The target is an LprI-like N-terminal domain protein from Chromobacteriaceae, named for the lysozyme inhibitor LprI. Its site spans helices, loops and a short strand, mixing nonpolar patches with many basic side chains.

Target sequence: MMEKIWMAAAAACLSLAAVPAQSAGFNCAYAKLKVEKMICADAELSALDSELAKRFAAIQDETKGIDGDTGKRLDPYGKEQVRWLKEVRNKCEDALCVRDAYKKRLKYFGKLEKDLGL

Starting minibinder, 82 residues: MKVTITGLQTNITFEFEDVTESELEVTPNSDGSAALKLNDLDEDFLDPDSLSGSYIVDVESDDGTLEVEADDVVFKIEIEED

A model of the two together, with the target as the first chain:
């Protein structure tokens, strides 16, 4: 009887903890900007960020490299992502703006992944 | 040396192979810390106002991993000698 009650309580706690722990694509303890805090506080935005971060990492890994002619390091989509964060996402003032920015970025990633054969 | 920079608020990682001492200058201090200077390495990849310049870091880290906080930016620097 005590084991069943204990296991049920533990299972409920683990279920609740597991869902929020996978929300954003970064550790929310590092959130500093208003937009970062909005993402961490909103389950839909956190899920969009996690998806975007995963798909970005795959695109970056496929496209970064060394220019064979110059020896220069190339990371065009890493540069593009930082610029999009600074110039688009981080300028949002509310959750709807952030959601729209993420959905548009993910649609763009869909086209890019097709072109890259991902 | 290999240098890895991760923005901790985005989890975006940049890896730099064959980094030279002119690109990443390390100046040991007498108190066991070091100054790090990121030159042309971060010019095009990260916010140059946030990552350019000198940082004082604790060199007691055994794994070569440093967390740096400057204003509103937090990033991790991992340095591996070749």
């Amino acid at each position: 009887m005590m084991e069943k009650i204990w296991m049920a309580a533990a299972a409920a706690c683990l279920s609740l903890a597991a869902v929020p722990a996978q929300s954003a694509g970064f550790n929310c303890a590092y959130a500093k900007l208003k937009v970062e805090k909005m993402i961490c506080a909103d389950a839909e935005l956190s899920a969009l960020d996690s998806e975007l971060a995963k798909r970005f990492a795959a695109i970056q890994d496929e496209t970064k490299g060394i220019d064979g002619d110059t020896g220069k390091r190339l990371d065009p989509y890493g540069k593009e992502q930082v610029r999009w964060l600074k110039e688009v996402r981080n300028k949002c003032e509310d959750a709807l703006c952030v959601r729209d920015a993420y959905k548009k970025r993910l649609k763009y990633f869909g086209k890019l992944e097709k072109d890259l054969g991902l | 040396m290999k240098v890895t920079i991760t923005g901790l608020q985005t989890n975006i990682t940049f890896e730099f192979e064959d980094v030279t001492e002119s690109e990443l200058e390390v100046t040991p201090n007498s108190d066991g810390s070091a100054a790090l200077k990121l030159n042309d390495l971060d010019e095009d990849f990260l916010d140059p106002d946030s990552l350019s310049g000198s940082y004082i870091v604790d060199v007691e880290s055994d794994d070569g991993t440093l967390e740096v906080e400057a204003d509103d930016v937090v990033f991790k620097i991992e340095i591996e000698e070749d």

None of these binders has been made or assayed; all structures and binding effects are predictions. Each mutant is built on and compared with the best design so far, the incumbent. Edited residues always belong to the binder.

## Mutant 1

Problem: L41→I and S61→P alter loops. L41 grazes target R73, and S61 has no stable partner. Is predicted binding tighter or looser?

Solution: Neither; it roughly matches the start, which remains the incumbent. Neither new residue holds a target contact, which probably explains the indifference.

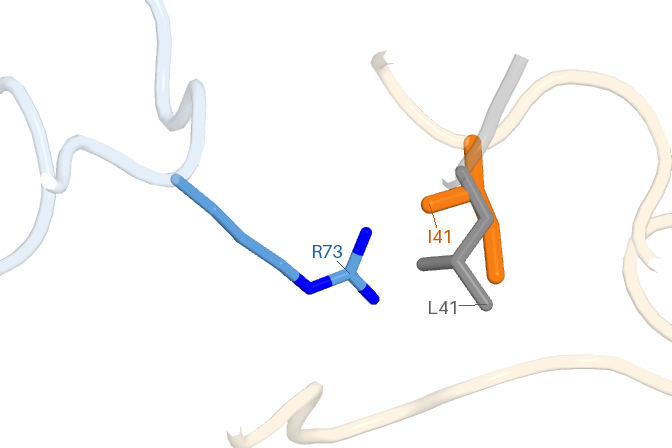
L41→I near target R73, with the old side chain gray, the new one orange and target residues blue. In every panel, a dashed line is a polar contact in that particular model; a bond that most other predictions lack is treated as absent in the text.

## Mutant 2

Problem: T10→L, E23→Y and V74→W come together. T10 touches target L85, E23 salt-bridges target R73, and V74 rests on target Y30 and K32. Help, hindrance or neither?

Solution: A large predicted hindrance. No reliable binding pose emerges. Added bulk or the missing salt bridge could be responsible.

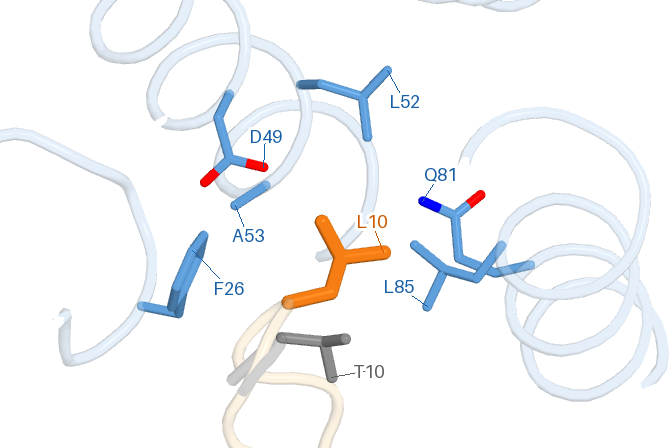
T10→L among target F26, L52, Q81 and L85.

## Mutant 3

Problem: Binder Q9 lies against target Y30 and hydrogen-bonds to target E36, while binder T10 touches target L85. Do Q9→W and T10→R affect binding at all?

Solution: Yes, they are predicted to weaken it greatly. The binder's placement becomes uncertain, perhaps because this loop lacks room for such large residues.

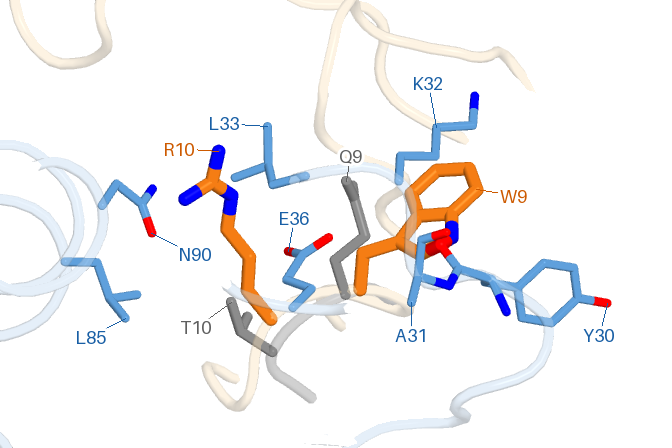
Q9→W and T10→R near target Y30, E36 and L85.

## Mutant 4

Problem: The edits are G7→F, T10→S and F45→I. G7 has no lasting contact, T10 touches target L85, and F45 meets target D75 and K79. Tighter or looser?

Solution: Tighter, by prediction, and all three edits enter the incumbent. F7 has no partner, S10 brushes target G25, F26 and L85, and I45 keeps target D75. Binder I12 gains target V82 and L85, and binder D44 reaches target K72, though binder E69 loses its packing against target K32. Smaller loop residues may let I12 settle against the nonpolar helix surface.

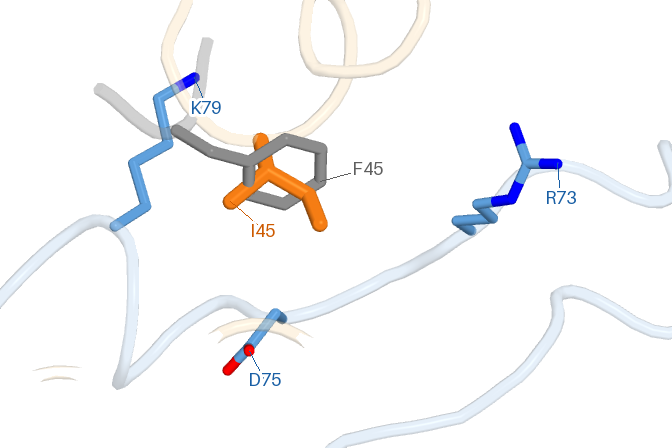
F45→I beside target R73, D75 and K79.

## Mutant 5

Problem: Binder F14 covers target D75, G78 and V82, and binder E17 has a backbone hydrogen bond with target R73. What is your verdict on F14→L with E17→L?

Solution: A predicted hindrance. L14 retains only target G78, and L17 touches target I66 and R73. Salt bridges rearrange, and binder F16 loses target R73. Leucine probably covers this patch less well than a flat ring.

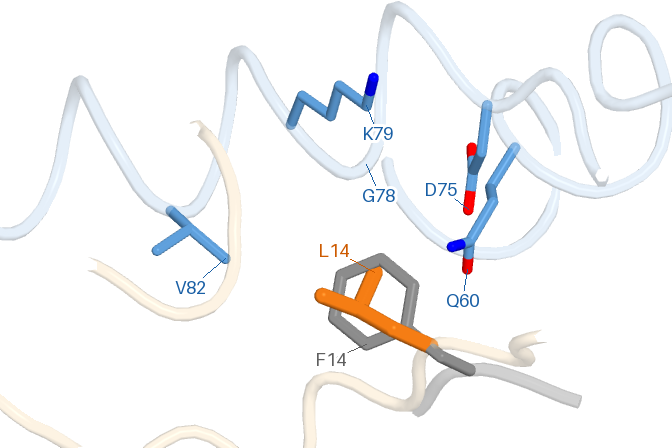
F14→L near target D75, G78 and V82.

## Mutant 6

Problem: Binder I45 rests on target D75, while binder D58 makes no regular contact. Do I45→F and D58→K change binding?

Solution: Yes, computed binding weakens. F45 touches target D75 and regains K79, but binder D44 loses target K72. The ring may shift its loop unfavorably, although the charge reversal at 58 could also matter.

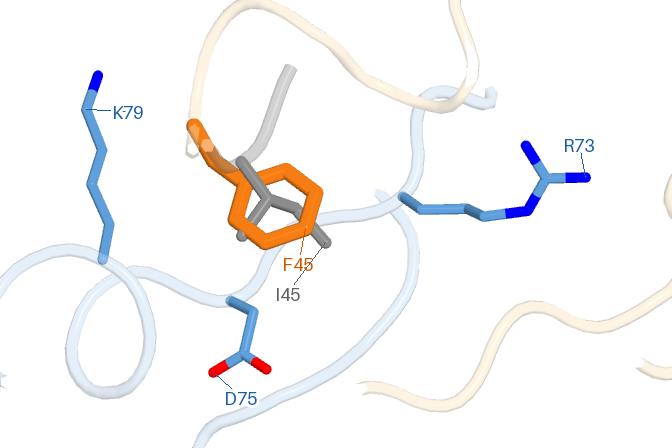
I45→F beside target R73, D75 and K79.

## Mutant 7

Problem: N11→I and F16→S alter the binder's second strand, where N11 meets target F26 and F16 meets target R73. Is this a tighter or a looser binder?

Solution: Far looser in the prediction, with no dependable pose. Serine cannot offer arginine an aromatic face, and isoleucine lacks asparagine's hydrogen-bonding amide; either loss might contribute.

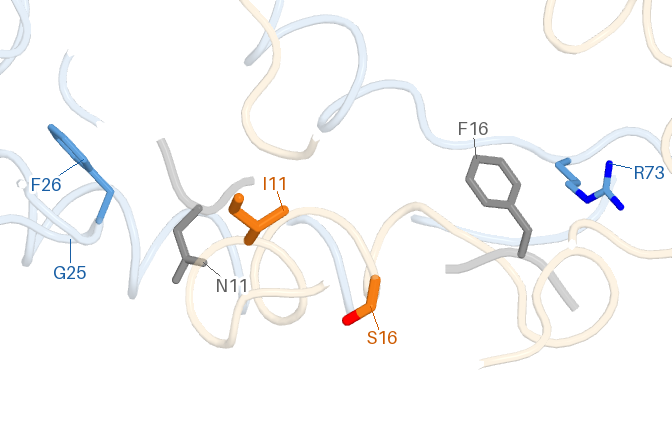
N11→I and F16→S laid onto the incumbent's pose, with target G25, F26 and R73.

## Mutant 8

Problem: F14→Y adds a hydroxyl to the ring over target D75, G78 and V82. L46→R replaces a loop residue touching target V82. Do they help or hinder?

Solution: They hinder modelled binding severely. Y14 keeps its partners and hydrogen-bonds to the backbone of target G78, but R46 disengages, and binder I12, D44 and I45 each lose packing. The new bond apparently cannot repay those losses.

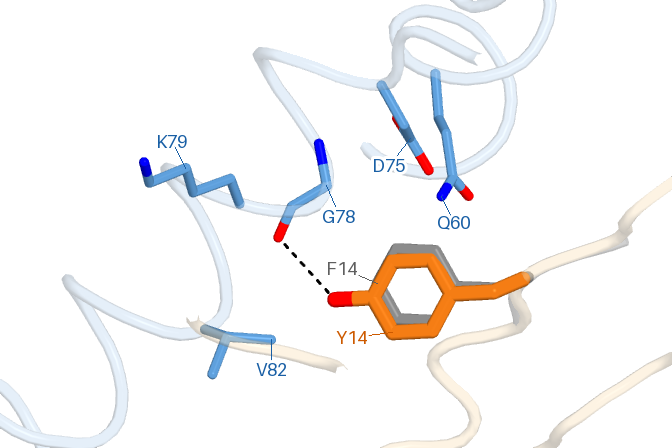
F14→Y near target D75, G78 and V82.

## Mutant 9

Problem: Binder V19 skims target R73, binder E23 salt-bridges it, and binder I45 touches target D75. Do V19→E, E23→R and I45→R do anything to binding?

Solution: Yes, predicted binding drops sharply. E19 and R23 hold no contacts. R45 meets target K72 and bonds to the backbone of R73. Binder E17 trades its backbone bond to target R73 for a salt bridge, and binder I12 and F16 lose packing. Extra arginines plausibly suit this basic strand poorly.

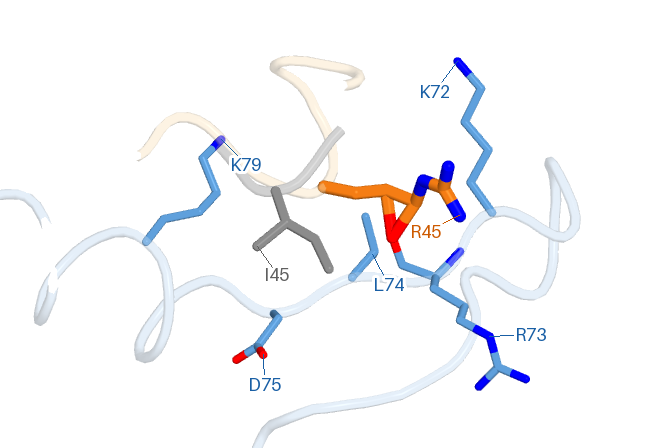
I45→R beside target K72, R73 and D75.

## Mutant 10

Problem: Consider Q9→F, S10→Y and E15→Y. Q9 contacts target Y30, K32 and E36, S10 brushes target G25, F26 and L85, and E15 salt-bridges target K64. Tighter or looser?

Solution: Much looser, as computed, and the pose is unresolved. The rings may crowd the loop, and the edits remove the groups that paired with target E36 and K64.

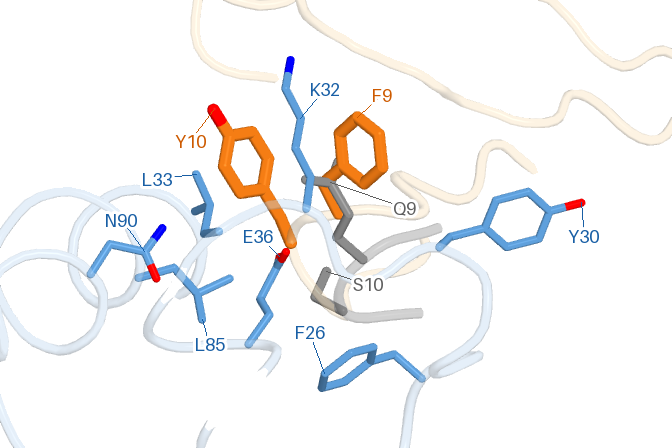
Q9→F and S10→Y near target F26, Y30, E36 and L85.

## Mutant 11

Problem: L41→E, D44→V and I45→W share a loop. L41 grazes target R73, D44 salt-bridges target K72, and I45 touches target D75. Help, hindrance or neither?

Solution: A major predicted hindrance. V44 and W45 lose hold of the target, and E41 only skims target K72. Binder D42 replaces E23 in pairing with target R73. The loop seems unable to seat this combination.

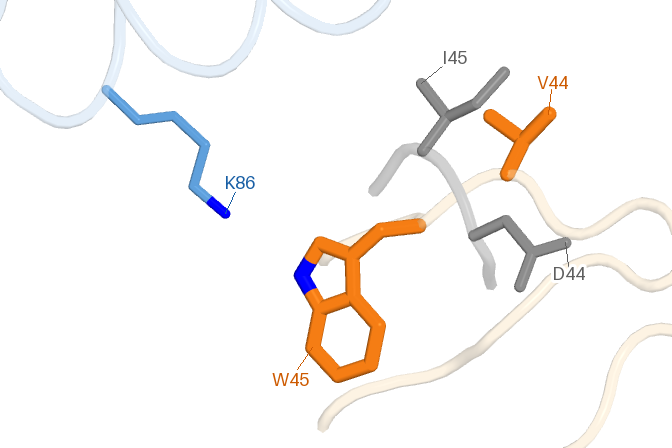
D44→V and I45→W with target K86, the old binder laid onto the new pose.

## Mutant 12

Problem: The edits are Q9→N, E43→D and V74→E. Q9 contacts target Y30, K32 and E36, E43 has no steady partner, and V74 touches target K32. Does binding respond?

Solution: Yes, it is expected to weaken greatly. N9 keeps target Y30 and the bond to E36, D43 stays free, and E74 just reaches target Y30. Binder E67 and D72 lose packing on target Y30 and L33, respectively. A charge at 74 may unsettle this patch.

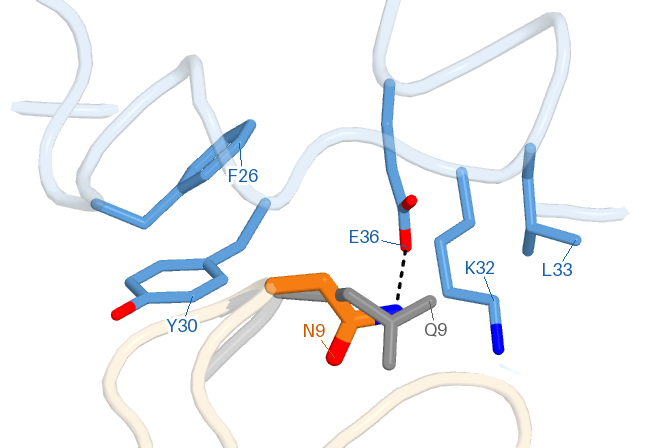
Q9→N near target Y30, K32 and E36.

## Mutant 13

Problem: Q9→G and D72→G remove side chains. Q9 contacts target Y30, K32 and E36, and D72 leans on target L33. Does binding tighten or loosen?

Solution: It loosens markedly in the prediction. Both glycines make only glancing contacts, and the hydrogen bond to target E36 disappears. Binder S10 gains packing on target L85 and binder D47 pairs with target K86, but lost contacts and floppier loops likely outweigh this.

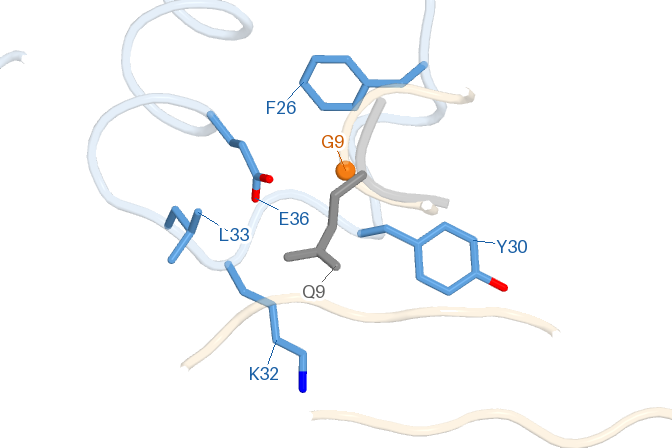
Q9→G near target F26, Y30 and E36.

## Mutant 14

Problem: Q9→N shortens the residue contacting target Y30, K32 and E36. P48→E replaces a loop proline with no stable contact. What is your verdict?

Solution: A predicted help, and both edits join the incumbent. N9 retains target Y30 and the hydrogen bond to E36. E48 brushes target R83, and binder D49 gains target V82. The shorter amide may fit better, or the more acidic loop may suit the basic helix; the pairing leaves the credit open.

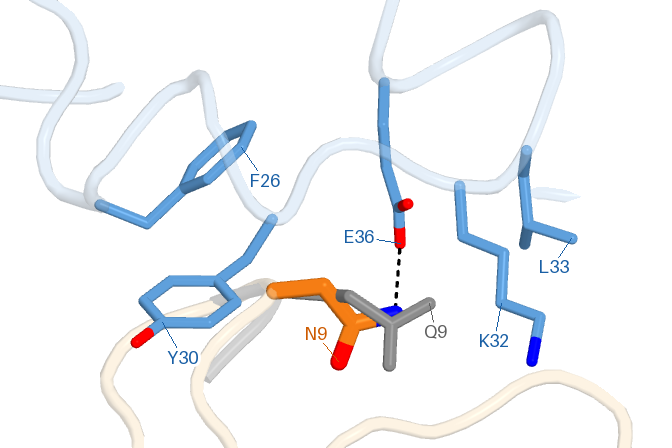
Q9→N near target Y30, K32 and E36.

## Mutant 15

Problem: Binder F7 has no regular partner, and binder V73 grazes target K32. Do the strand edits F7→W and V73→E affect binding?

Solution: Yes, modelled binding is far weaker. W7 remains unengaged, E73 salt-bridges target K86, and binder D71 loses a backbone hydrogen bond with target K32. These contacts hardly explain so large a drop; the binder's own fold may suffer.

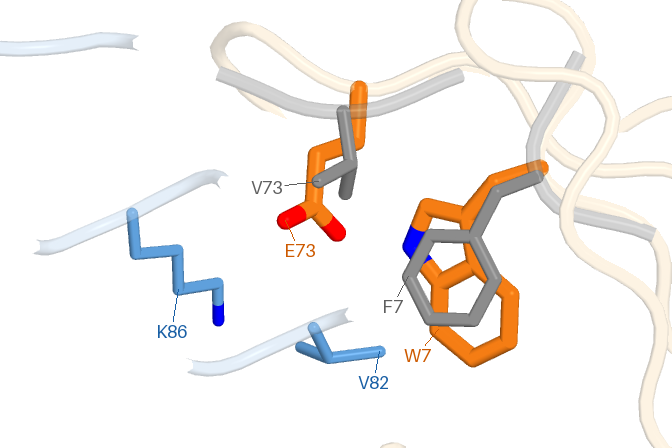
V73→E and F7→W with target V82 and K86.

## Mutant 16

Problem: Take L8→Y, F16→E and D49→Y. L8 touches target Y30, F16 lies against target R73, and D49 meets target V82 and salt-bridges K86. Tighter or looser?

Solution: Far looser, by prediction. The tyrosines keep target Y30 and V82, but the salt bridge goes and E16 disengages. Binder I12, D44 and I45 also lose packing, although binder E48 gains contacts. Losing the ring at 16 or the acid at 49 is a likely cost.

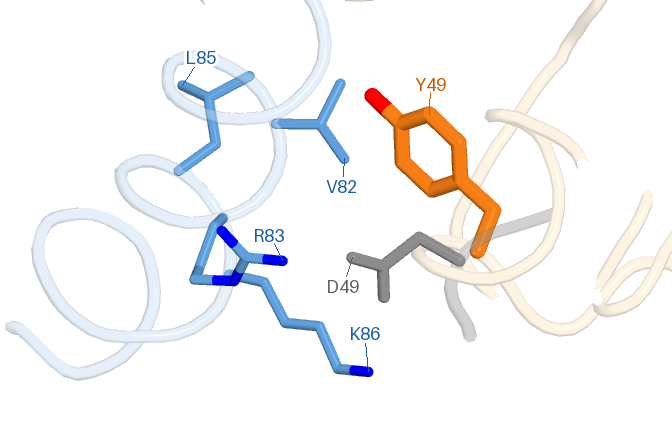
D49→Y near target V82 and K86.

## Mutant 17

Problem: N9→Q and I45→F restore starting residues. N9 contacts target Y30 and E36, and I45 touches target R73 and D75. Help, hindrance or neither?

Solution: A large computed hindrance. Q9 keeps the same partners, while F45 meets target R73 and L74, leaving D75. Binder D44 gains a salt bridge to target K72, but binder L46 loses target V82. The ring may again displace its loop, though the contacts explain the size poorly.

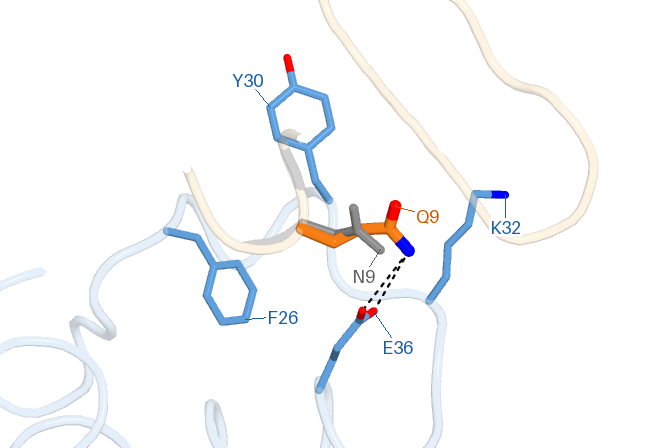
N9→Q near target Y30 and E36.

## Mutant 18

Problem: The edits are D44→E, D49→F and E67→F. D44 touches target K72, D49 meets target V82 and salt-bridges K86, and E67 hydrogen-bonds to target Y30. Is there any effect?

Solution: Yes, predicted affinity falls steeply. E44 pairs with target K79. The phenylalanines preserve packing but forfeit the polar bonds, and binder I45 and I12 lose contacts. Nonpolar bulk seems a poor substitute for these acids.

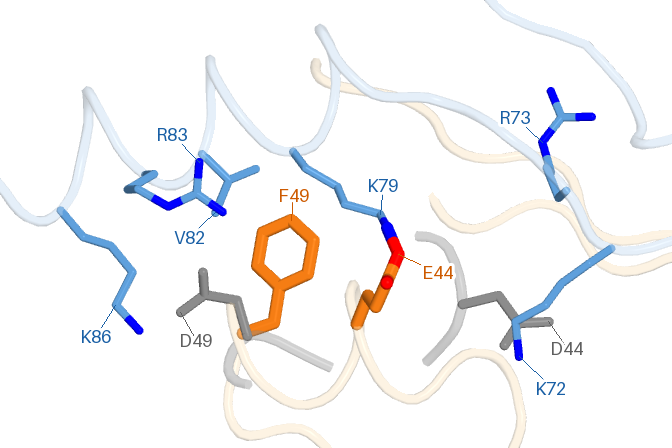
D49→F and D44→E near target K72, K79, V82 and K86.

## Mutant 19

Problem: F14→Y alters the ring over target D75, G78 and V82, and E23→K reverses the charge paired with target R73. Tighter or looser?

Solution: Much looser, as modelled, with no trustworthy pose. Lysine may repel target R73, and the hydroxyl may fit badly, but neither edit is tried alone.

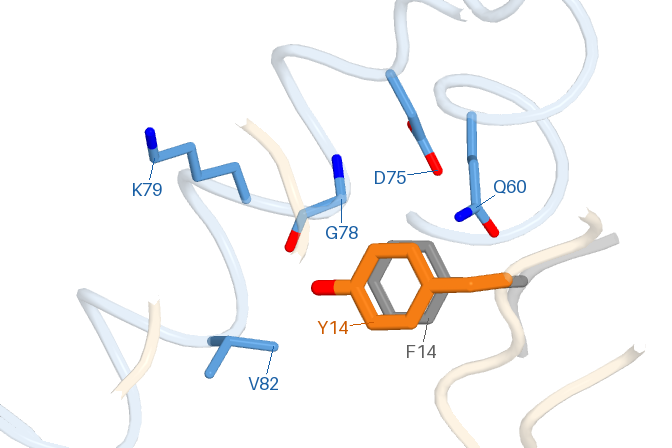
F14→Y near target D75, G78 and V82.

## What the target wants

The best design is mutant 14, predicted to bind far better than the start. It carries G7→F, Q9→N, T10→S, F45→I and P48→E.

Final sequence: MKVTITFLNSNITFEFEDVTESELEVTPNSDGSAALKLNDLDEDILDEDSLSGSYIVDVESDDGTLEVEADDVVFKIEIEED

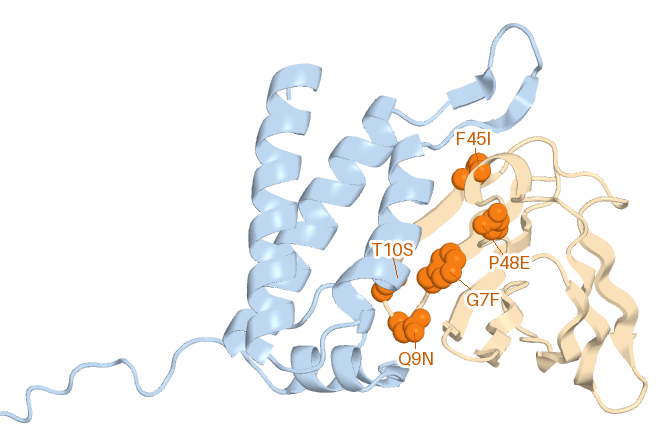
The final complex, with the target pale blue, the binder pale orange and side chains that differ from the start as orange spheres.

The predictions favor an interface built around the binder's second strand. Nonpolar I12 sits against target F56, Q81, V82 and L85, the F14 ring covers target D75, G78 and V82, and the F16 ring meets target R73. Binder T13 and E17 add backbone hydrogen bonds with target Q60 and R73.

Beside this strand, they favor compact side chains: an amide at binder position 9 to bond with target E36, serine at 10, isoleucine at 45 against target R73 and D75, and leucine at 46 on target V82. Binder L8 and V74 supply nonpolar contact with target Y30. Around the rim they favor acids, with binder E15, E23, D47, D49 and E69 pairing with target K64, R73, K79, K86 and K32, respectively, and binder E67 hydrogen-bonding to target Y30.

The predictions disfavor designs with bulky residues at binder positions 9, 10 or 45, replacements for F14 or F16, acids at 73 or 74, or the loss of paired rim acids. Because every mutant combines edits, these preferences are inferences. Judge a new hydrogen bond or salt bridge alongside whatever packing disappears with it.